The starting design is a 63-residue minibinder against a DUF3990 domain-containing protein from Bacillaceae. Its second helix lies along the target, its first helix touches one edge of the site, and its tail reaches into an aromatic pocket. All structures and binding changes here are computed predictions, not observations.

Target: MPTFVGYHGTKRSDARRIEQTNFVISPKIGWLGKGAYFFEENSILAESWAHYKYGTSIEVLETVLEVPQDKIFDVSHPYSNDTRDFYEARDELIEIMVENGIDLEEEKSQLEGKVLDFICNKRGILLVRAYTYTYQENDRKDNRRLFSRFSNGIELCAKHNGIIKKKQILTSKTG

Starting design: MTKEKLEAKVARLNKRIAELEKMDQTAPVKYEIDFLKHVIDVDTTQFIYANDESFDDNPGLDK

A model of the two together, with the target as the first chain:
Amino acid sequence: MPTFVGYHGTKRSDARRIEQTNFVISPKIGWLGKGAYFFEENSILAESWAHYKYGTSIEVLETVLEVPQDKIFDVSHPYSNDTRDFYEARDELIEIMVENGIDLEEEKSQLEGKVLDFICNKRGILLVRAYTYTYQENDRKDNRRLFSRFSNGIELCAKHNGIIKKKQILTSKTG
Amino acid sequence: MTKEKLEAKVARLNKRIAELEKMDQTAPVKYEIDFLKHVIDVDTTQFIYANDESFDDNPGLDK
Repeated sequence: MPTFVGYHGTKRSDARRIEQTNFVISPKIGWLGKGAYFFEENSILAESWAHYKYGTSIEVLETVLEVPQDKIFDVSHPYSNDTRDFYEARDELIEIMVENGIDLEEEKSQLEGKVLDFICNKRGILLVRAYTYTYQENDRKDNRRLFSRFSNGIELCAKHNGIIKKKQILTSKTG
Repeated sequence: MTKEKLEAKVARLNKRIAELEKMDQTAPVKYEIDFLKHVIDVDTTQFIYANDESFDDNPGLDK
């Protein structure tokens, strides 16, 4: 059974609630579709992201996810079968939208998530894995608008909270 | 997306679905019907929950 360590940064009150109960899968769609989102292995990215979004009253949850290999959709490798399947479905959705007069500019922010959730629903996928670039402080300060073409992280999108086997708030040592 | 834009999009997509349902139900035709229904479901769900304050603070999209 493949296992993953994922980190989730959020408001302190929400992190405490999740630790006591569980993640709730939002019906809102993110770039990897609906689900609970994590940074794989790198707690610093989760902390930095949460700090940027919420300020100082944040926590990072460390989680262990367990998911069968055939229920993972992994688009991190450009030449994998999963990545090919993603782009084939994406091309089909684009053509369907054009044929029906749908404005692609209004669609582009949710395009990947819609495609991924279509695939996930049809194949019973429980986890989506993708490389990402998470903005750094130096990209943003002083009204900078910088970005790197190279990924600095891996995102996991858990489609069902049943694959999240353990979760706990990381305690930082003050010293 | 406004309610009016959603309703117009859904009407166009339902019209296309109705056209496809009159065709021979080959694999490509069924695939397009499934995708169109999926898009309608996603867009409708996003519109409903964009206006639901109980989901505005949902940490699931945090990371």

Binder F35 rests on target L93, I96 and F118, while binder Y49 meets the target loop at P27 and K28. Each design is compared with the parent sequence, the best so far. Substituted residues always belong to the binder, and the partners named for them to the target.

Problem: In helix 2, Y31 touches E92 and F118, H38 hydrogen-bonds to the K114 and F118 backbone, and D41 has no steady partner. What is the predicted effect of Y31I, H38Q and D41E on binding?

Solution: Positive. I31 and Q38 preserve those interactions, and E41 forms a salt bridge with K34. Glutamate's extra reach may help, though no substitution is isolated. This design becomes the parent sequence.

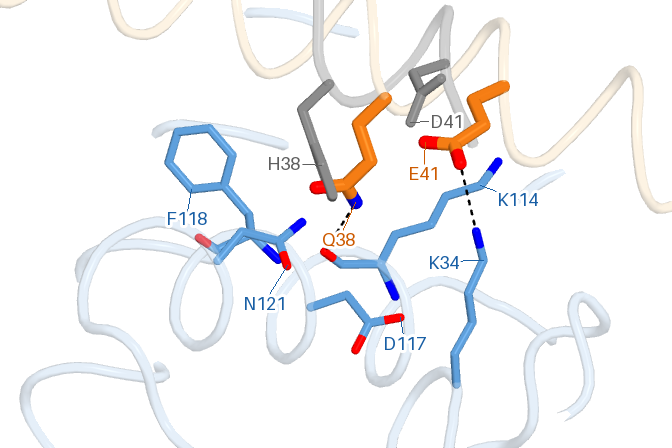
H38Q and D41E with target K34, K114 and F118, showing old side chains in gray, new ones in orange and target residues in blue. Dashes in these pictures mark polar contacts in a single prediction; the text counts only contacts that most of the models share.

Problem: Along helix 2, E32 touches I96 and hydrogen-bonds to N100, while T45 rests on P27. Predict the consequence of E32P and T45S for target engagement.

Solution: Probably weaker engagement. The binder shifts, P32 loses the hydrogen bond, and S45 only grazes P27. Proline may distort the helix, and serine offers less packing surface.

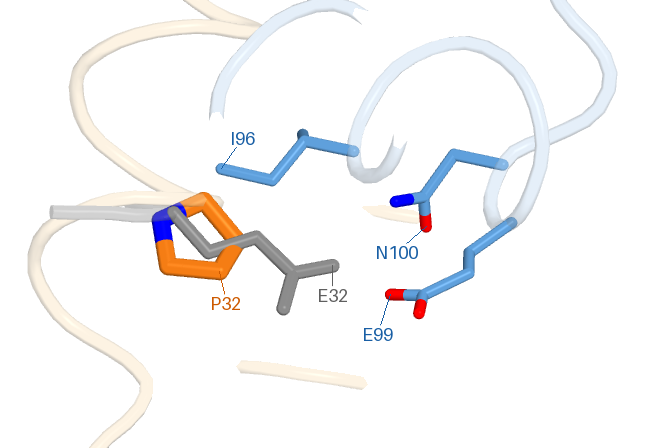
E32P with target I96, E99 and N100.

Problem: Y49 lies against P27 and K28. In the tail, D57 has no steady partner, while K63 sits among Y37, F39 and W49 and pairs with E155. Is predicted binding better after Y49Q, D57I and K63I?

Solution: No, it is worse. In a shifted pose, I57 finds H8 and W49, but I63 disengages and Q49 loses K28. Losing tyrosine's broad face may contribute.

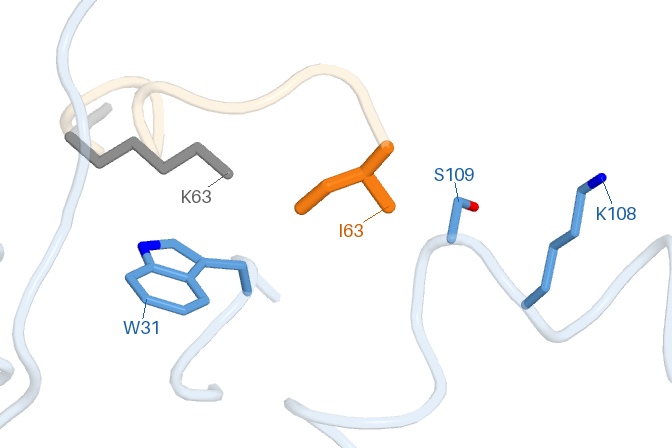
K63I with target W31, K108 and S109, the old binder overlaid on the new pose.

Problem: In helix 2, D34 touches F118, and D43 pairs with K114 near the like-charged E107. Would you expect D34I and D43Y to loosen the binder's hold?

Solution: Yes, the predicted hold loosens greatly. I34 still meets F118, and Y43 trades the salt bridge for a hydrogen bond to E107. Removing acids near target K114 and K122 may be costly.

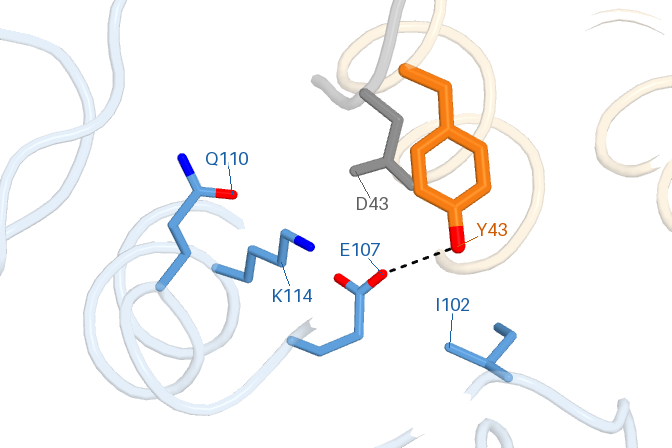
D43Y with target I102, E107, Q110 and K114.

Problem: L13 in helix 1 touches N100 and I102, and F35 nestles among L93, I96, M97 and F118. If we make L13Y and F35L, do we lose predicted affinity?

Solution: Yes, it falls sharply, and no reliable binding arrangement emerges. Leucine may underfill the space phenylalanine occupies, or tyrosine may crowd position 13.

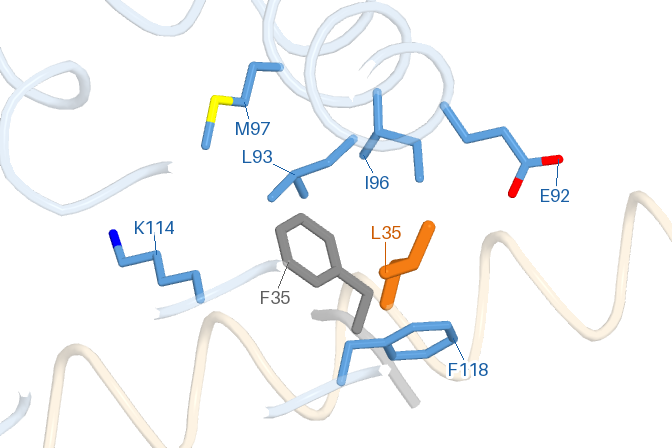
F35L with target L93, I96, M97 and F118.

Problem: F35 occupies that hydrophobic patch, and V42, two turns along, touches I29 and K114. Do F35R and V42I reduce predicted affinity?

Solution: Yes, it seems to drop steeply, with the binder's placement uncertain. Burying arginine's charge among nonpolar residues is a plausible cause, though isoleucine could also be too large.

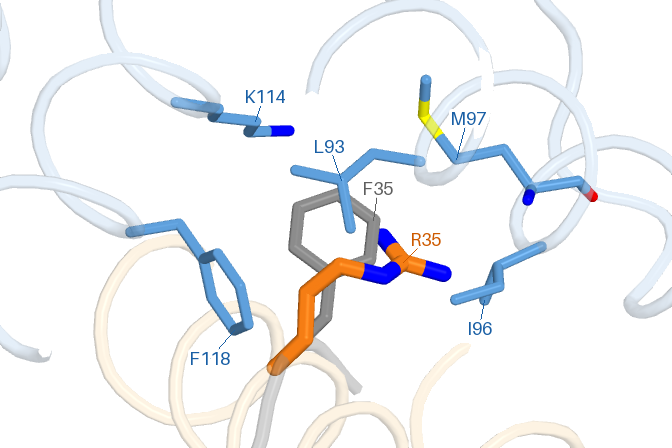
F35R with target L93, I96, M97 and F118, the variant overlaid on the earlier pose.

Problem: In the tail, G60 skims the target, L61 touches K28, I29 and Y37, and D62 bonds to T10, Y54 and K53. What is the predicted effect of G60R, L61Y and D62K?

Solution: Roughly neutral, so the parent sequence stays. The pose changes: R60 meets W31, Y61 reaches Y135 and F147, and K62 disengages. The tail can apparently exchange one set of partners for another.

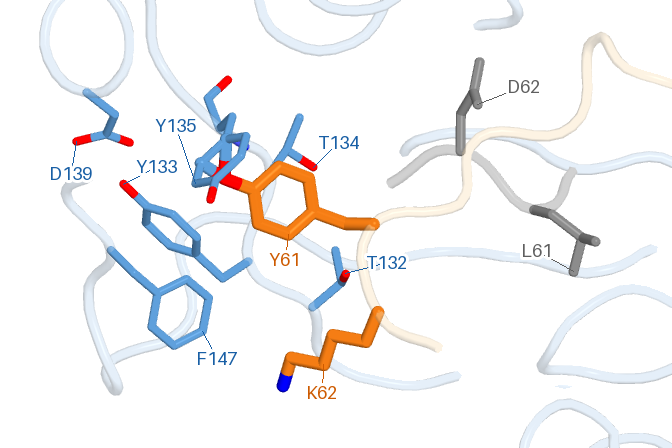
L61Y and D62K with target Y133, Y135 and F147, the old binder overlaid on the new pose.

Problem: In helix 2, L36 lies against I96 and N100, and T45 against P27. Predict the consequence of L36T and T45V for engagement.

Solution: Probably far weaker engagement, with no dependable pose. Threonine is shorter, more polar and less helix-friendly than leucine, so it may fit position 36 poorly.

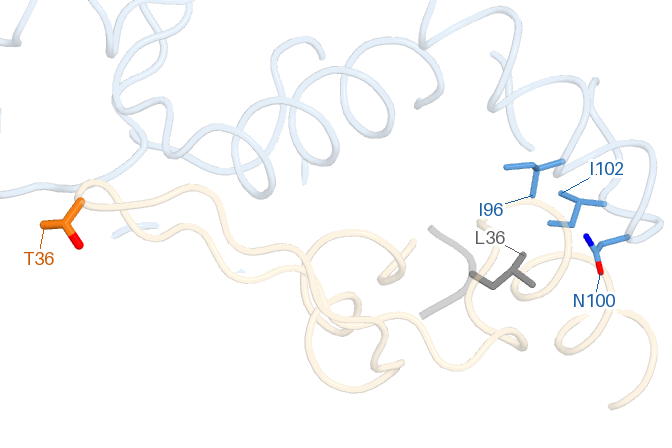
L36T with target I96, N100 and I102, the variant overlaid on the earlier pose.

Problem: E32 and L36 both meet I96 and N100, with E32 also near the acidic E99. Is predicted binding better after E32K and L36W?

Solution: No, it is much worse. K32 loses the N100 hydrogen bond, while W36 spreads onto M97 and I102. Binder L13 and F35 lose some packing, so the large ring may displace its neighbours.

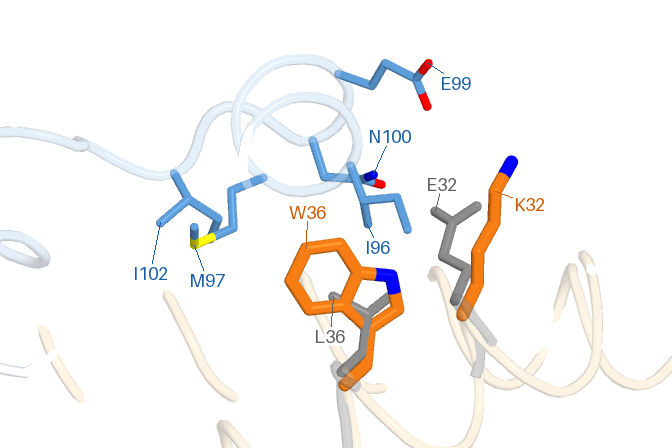
L36W and E32K with target I96, M97, E99, N100 and I102.

Problem: D43 pairs with K114, and N58 in the tail brushes S26 and K53. Would you expect D43E and N58Q to loosen the hold?

Solution: No, the predicted hold is about the same, and the parent sequence stays. As the binder shifts, E43 loses the salt bridge, while Q58 meets Y37 and bonds to the K28 backbone. Gains may offset losses, and that bridge appears dispensable here.

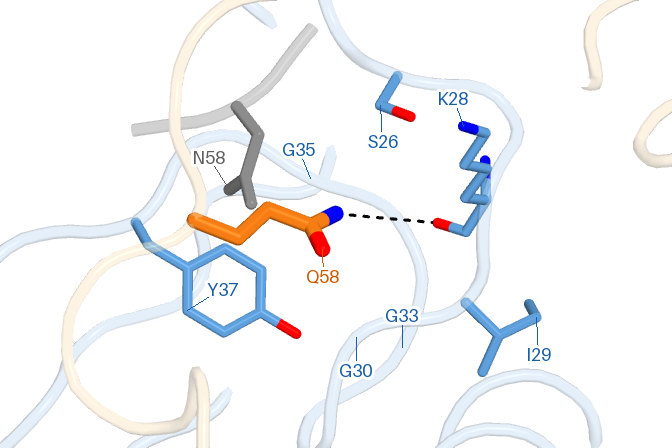
N58Q with target K28, I29 and Y37, the old binder overlaid on the new pose.

Problem: L36 touches I96 and N100, V42 touches I29 and K114, and L61 touches K28, I29 and Y37. If we make L36G, V42F and L61V, do we lose predicted affinity?

Solution: Yes, heavily, and no trustworthy pose is found. Glycine removes a packing side chain and tends to destabilize helices, while phenylalanine may overfill position 42.

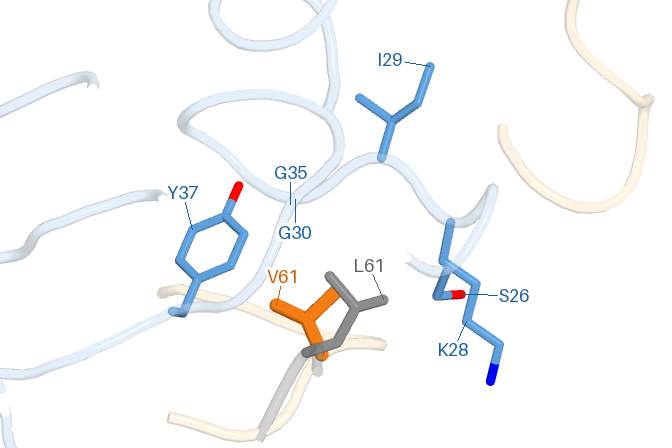
L61V with target K28, I29 and Y37.

Problem: K5 in helix 1 pairs with E106, and L36 covers I96 and N100. Do K5Q and L36E reduce predicted affinity?

Solution: Yes, it seems to fall a long way, leaving the binder's position unresolved. Glutamine cannot form the salt bridge, and glutamate probably suits the nonpolar I96 badly.

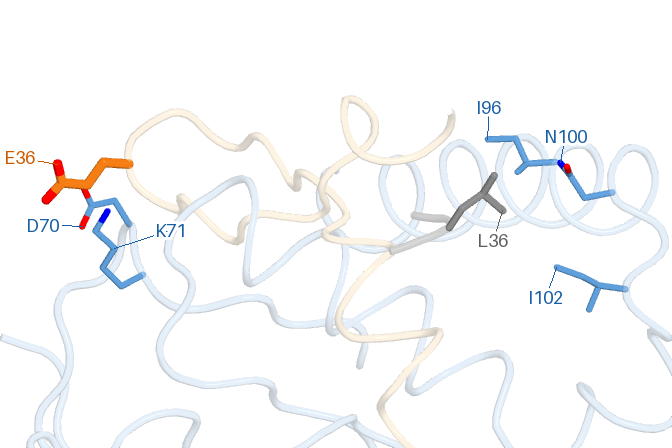
L36E with target I96, N100 and I102, the variant overlaid on the earlier pose.

Problem: K9 in helix 1 touches I102 and pairs with E107, F35 fills the hydrophobic patch, and K63 occupies the aromatic pocket. What is the predicted effect of K9D, F35V and K63Y?

Solution: Strongly negative. The binder moves, D9 disengages, V35 loses M97, and Y63 relocates to S109. Valine may be too small, and an acid at position 9 may be repelled by E107.

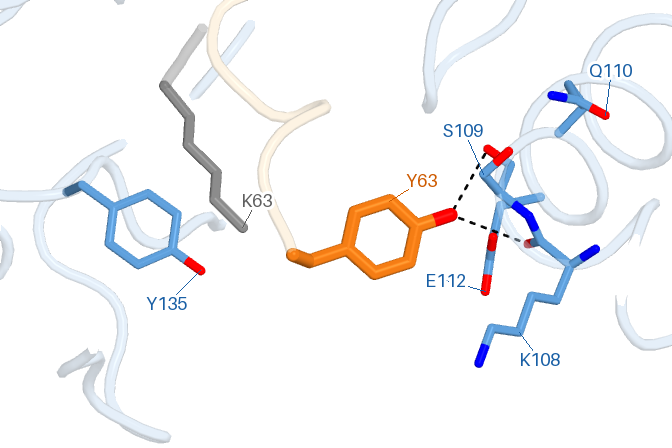
K63Y with target K108, S109 and Q110, the old binder overlaid on the new pose.

Problem: R16 in helix 1 grazes N100, and E41 pairs with K34. Predict the consequence of R16A and E41Q for engagement.

Solution: Probably much weaker engagement. The pose shifts, and neutral Q41 only brushes K34. The lost salt bridge is a likely contributor, although alanine's share is unknown.

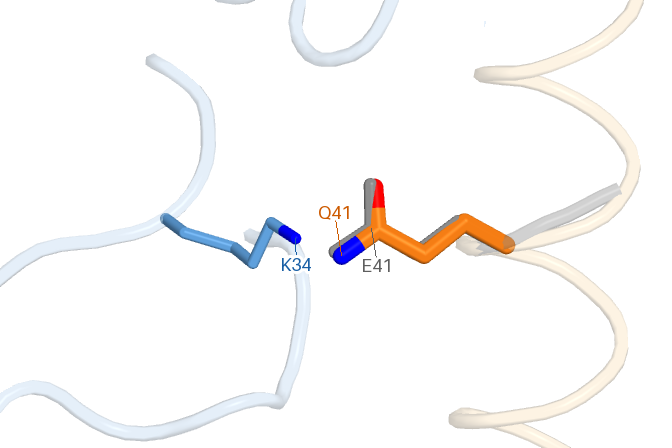
E41Q with target K34.

Problem: At the binder's two ends, M1 skims E106, and K63 pairs with E155 in the aromatic pocket. Is predicted binding better after M1D and K63F?

Solution: Not better, but essentially unchanged, so the parent sequence stays. D1 sits near the like-charged E106, and F63 moves to Y135. In the shifted pose, binder F55 gains target V24 and S26, perhaps compensating.

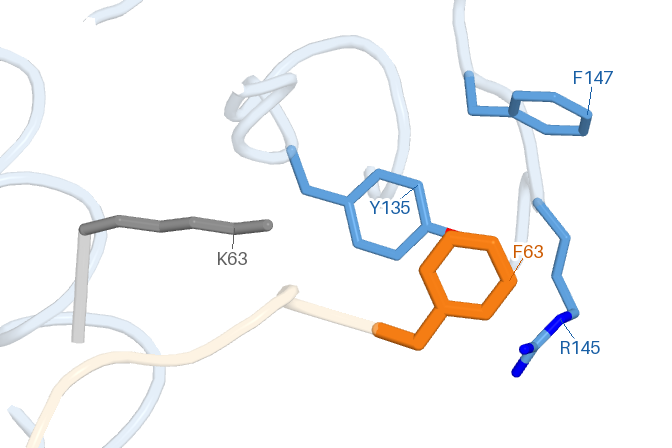
K63F with target Y135, R145 and F147, the old binder overlaid on the new pose.

Problem: E32 touches I96 and N100 near E99, while D62 bonds to H8, T10, Y54 and K53. Would you expect E32I and D62E to loosen the hold?

Solution: No, they are predicted to tighten it. I32 rests on I96 without the charge repulsion from E99, which may help. E62 keeps only the K53 salt bridge as the pose shifts, and binder D34 pairs with target K122. This design becomes the parent sequence.

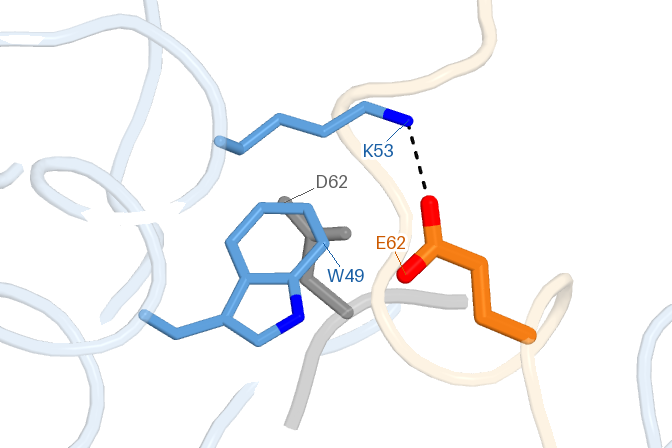
D62E with target W49 and K53, the old binder overlaid on the new pose.

Problem: Q38 bonds to the K114 and F118 backbone, E41 pairs with K34, and K63 now meets W31, T132, Y133 and E155. If we make Q38M, E41Q and K63F, do we lose predicted affinity?

Solution: Yes, it falls. M38 packs against K114, D117 and F118 without hydrogen bonding, Q41 loses its salt bridge, and F63 moves to Y52 and Y135. The added nonpolar contact apparently cannot replace the polar interactions.

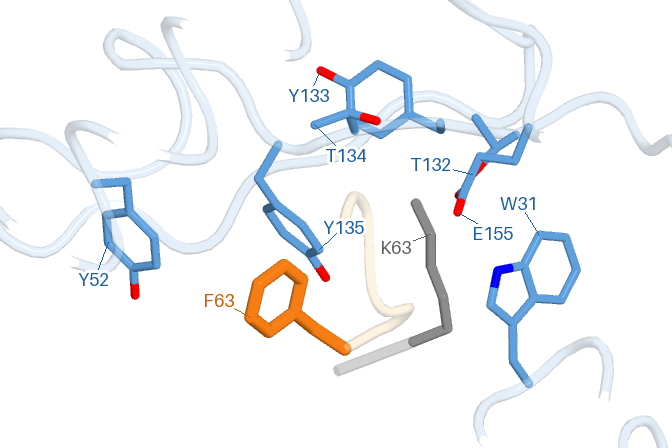
K63F with target W31, Y52, Y135 and E155.

Problem: I32 touches I96, V42 touches I29 and K114, and F55 in the tail covers V24, S26 and P27. Do I32M, V42G and F55L reduce predicted affinity?

Solution: Yes, it seems to decrease greatly. The binder shifts and M32 keeps I96, but G42 makes only a backbone hydrogen bond to Q110, and L55 disengages. Lost packing at positions 42 and 55 is a likely reason.

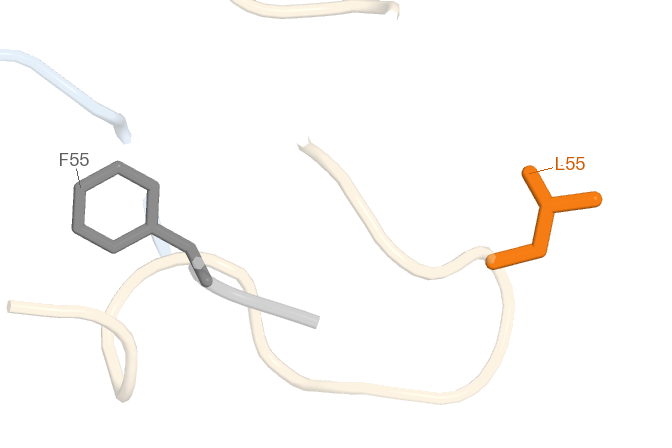
F55L, with the old binder overlaid on the new pose and no target residue near enough to draw.

Problem: D34 touches F118 and pairs with K122, F35 meets L93, M97 and F118, and D56 in the tail pairs with K28. What is the predicted effect of D34E, F35L and D56L?

Solution: Strongly negative. E34 and L56 lose the salt bridges, and L35 trades F118 for I96. Even conservative substitutions may upset the fit around F118.

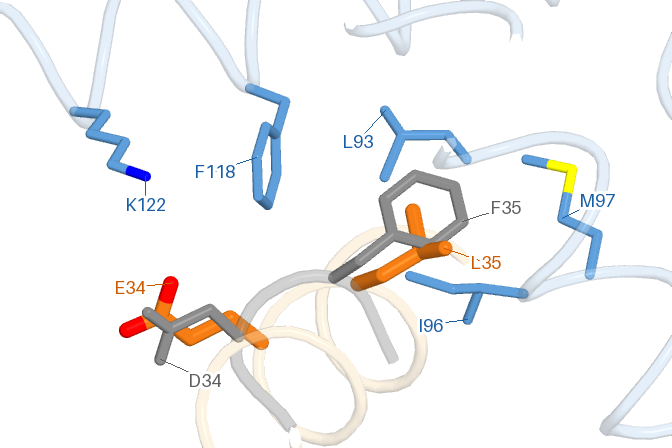
F35L and D34E with target L93, I96, M97, F118 and K122.

The best design carries Y31I, E32I, H38Q, D41E and D62E. It is predicted to bind far better than the starting design, with a confidently modelled interface.

Final design: MTKEKLEAKVARLNKRIAELEKMDQTAPVKIIIDFLKQVIEVDTTQFIYANDESFDDNPGLEK

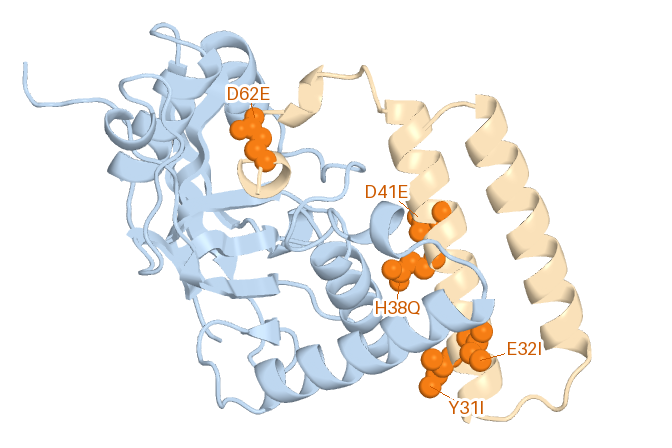
The final complex, with the target pale blue, the binder pale orange and side chains that differ from the start as orange spheres.

The predictions favor an interface carried by helix 2, though substitutions made together leave individual credit uncertain. They favor phenylalanine at binder position 35 against target L93, M97 and F118, leucine at 36 beside target N100, and valine at 42 against target I29 and K114. Every design altering these positions fares far worse, so larger, smaller or charged replacements are best avoided. Isoleucines at 31 and 32 suit target F118 and I96, while proline at 32 looks risky.

Around this core, the predictions favor a hydrogen-bonding glutamine at binder position 38, aspartate at 34 for target K122, and glutamate at 41 for target K34. Aromatic residues at 49 and 55 appear to suit the target loop around P27. The end of the tail tolerates more change, so new contacts there are no reason to sacrifice the fit of helix 2.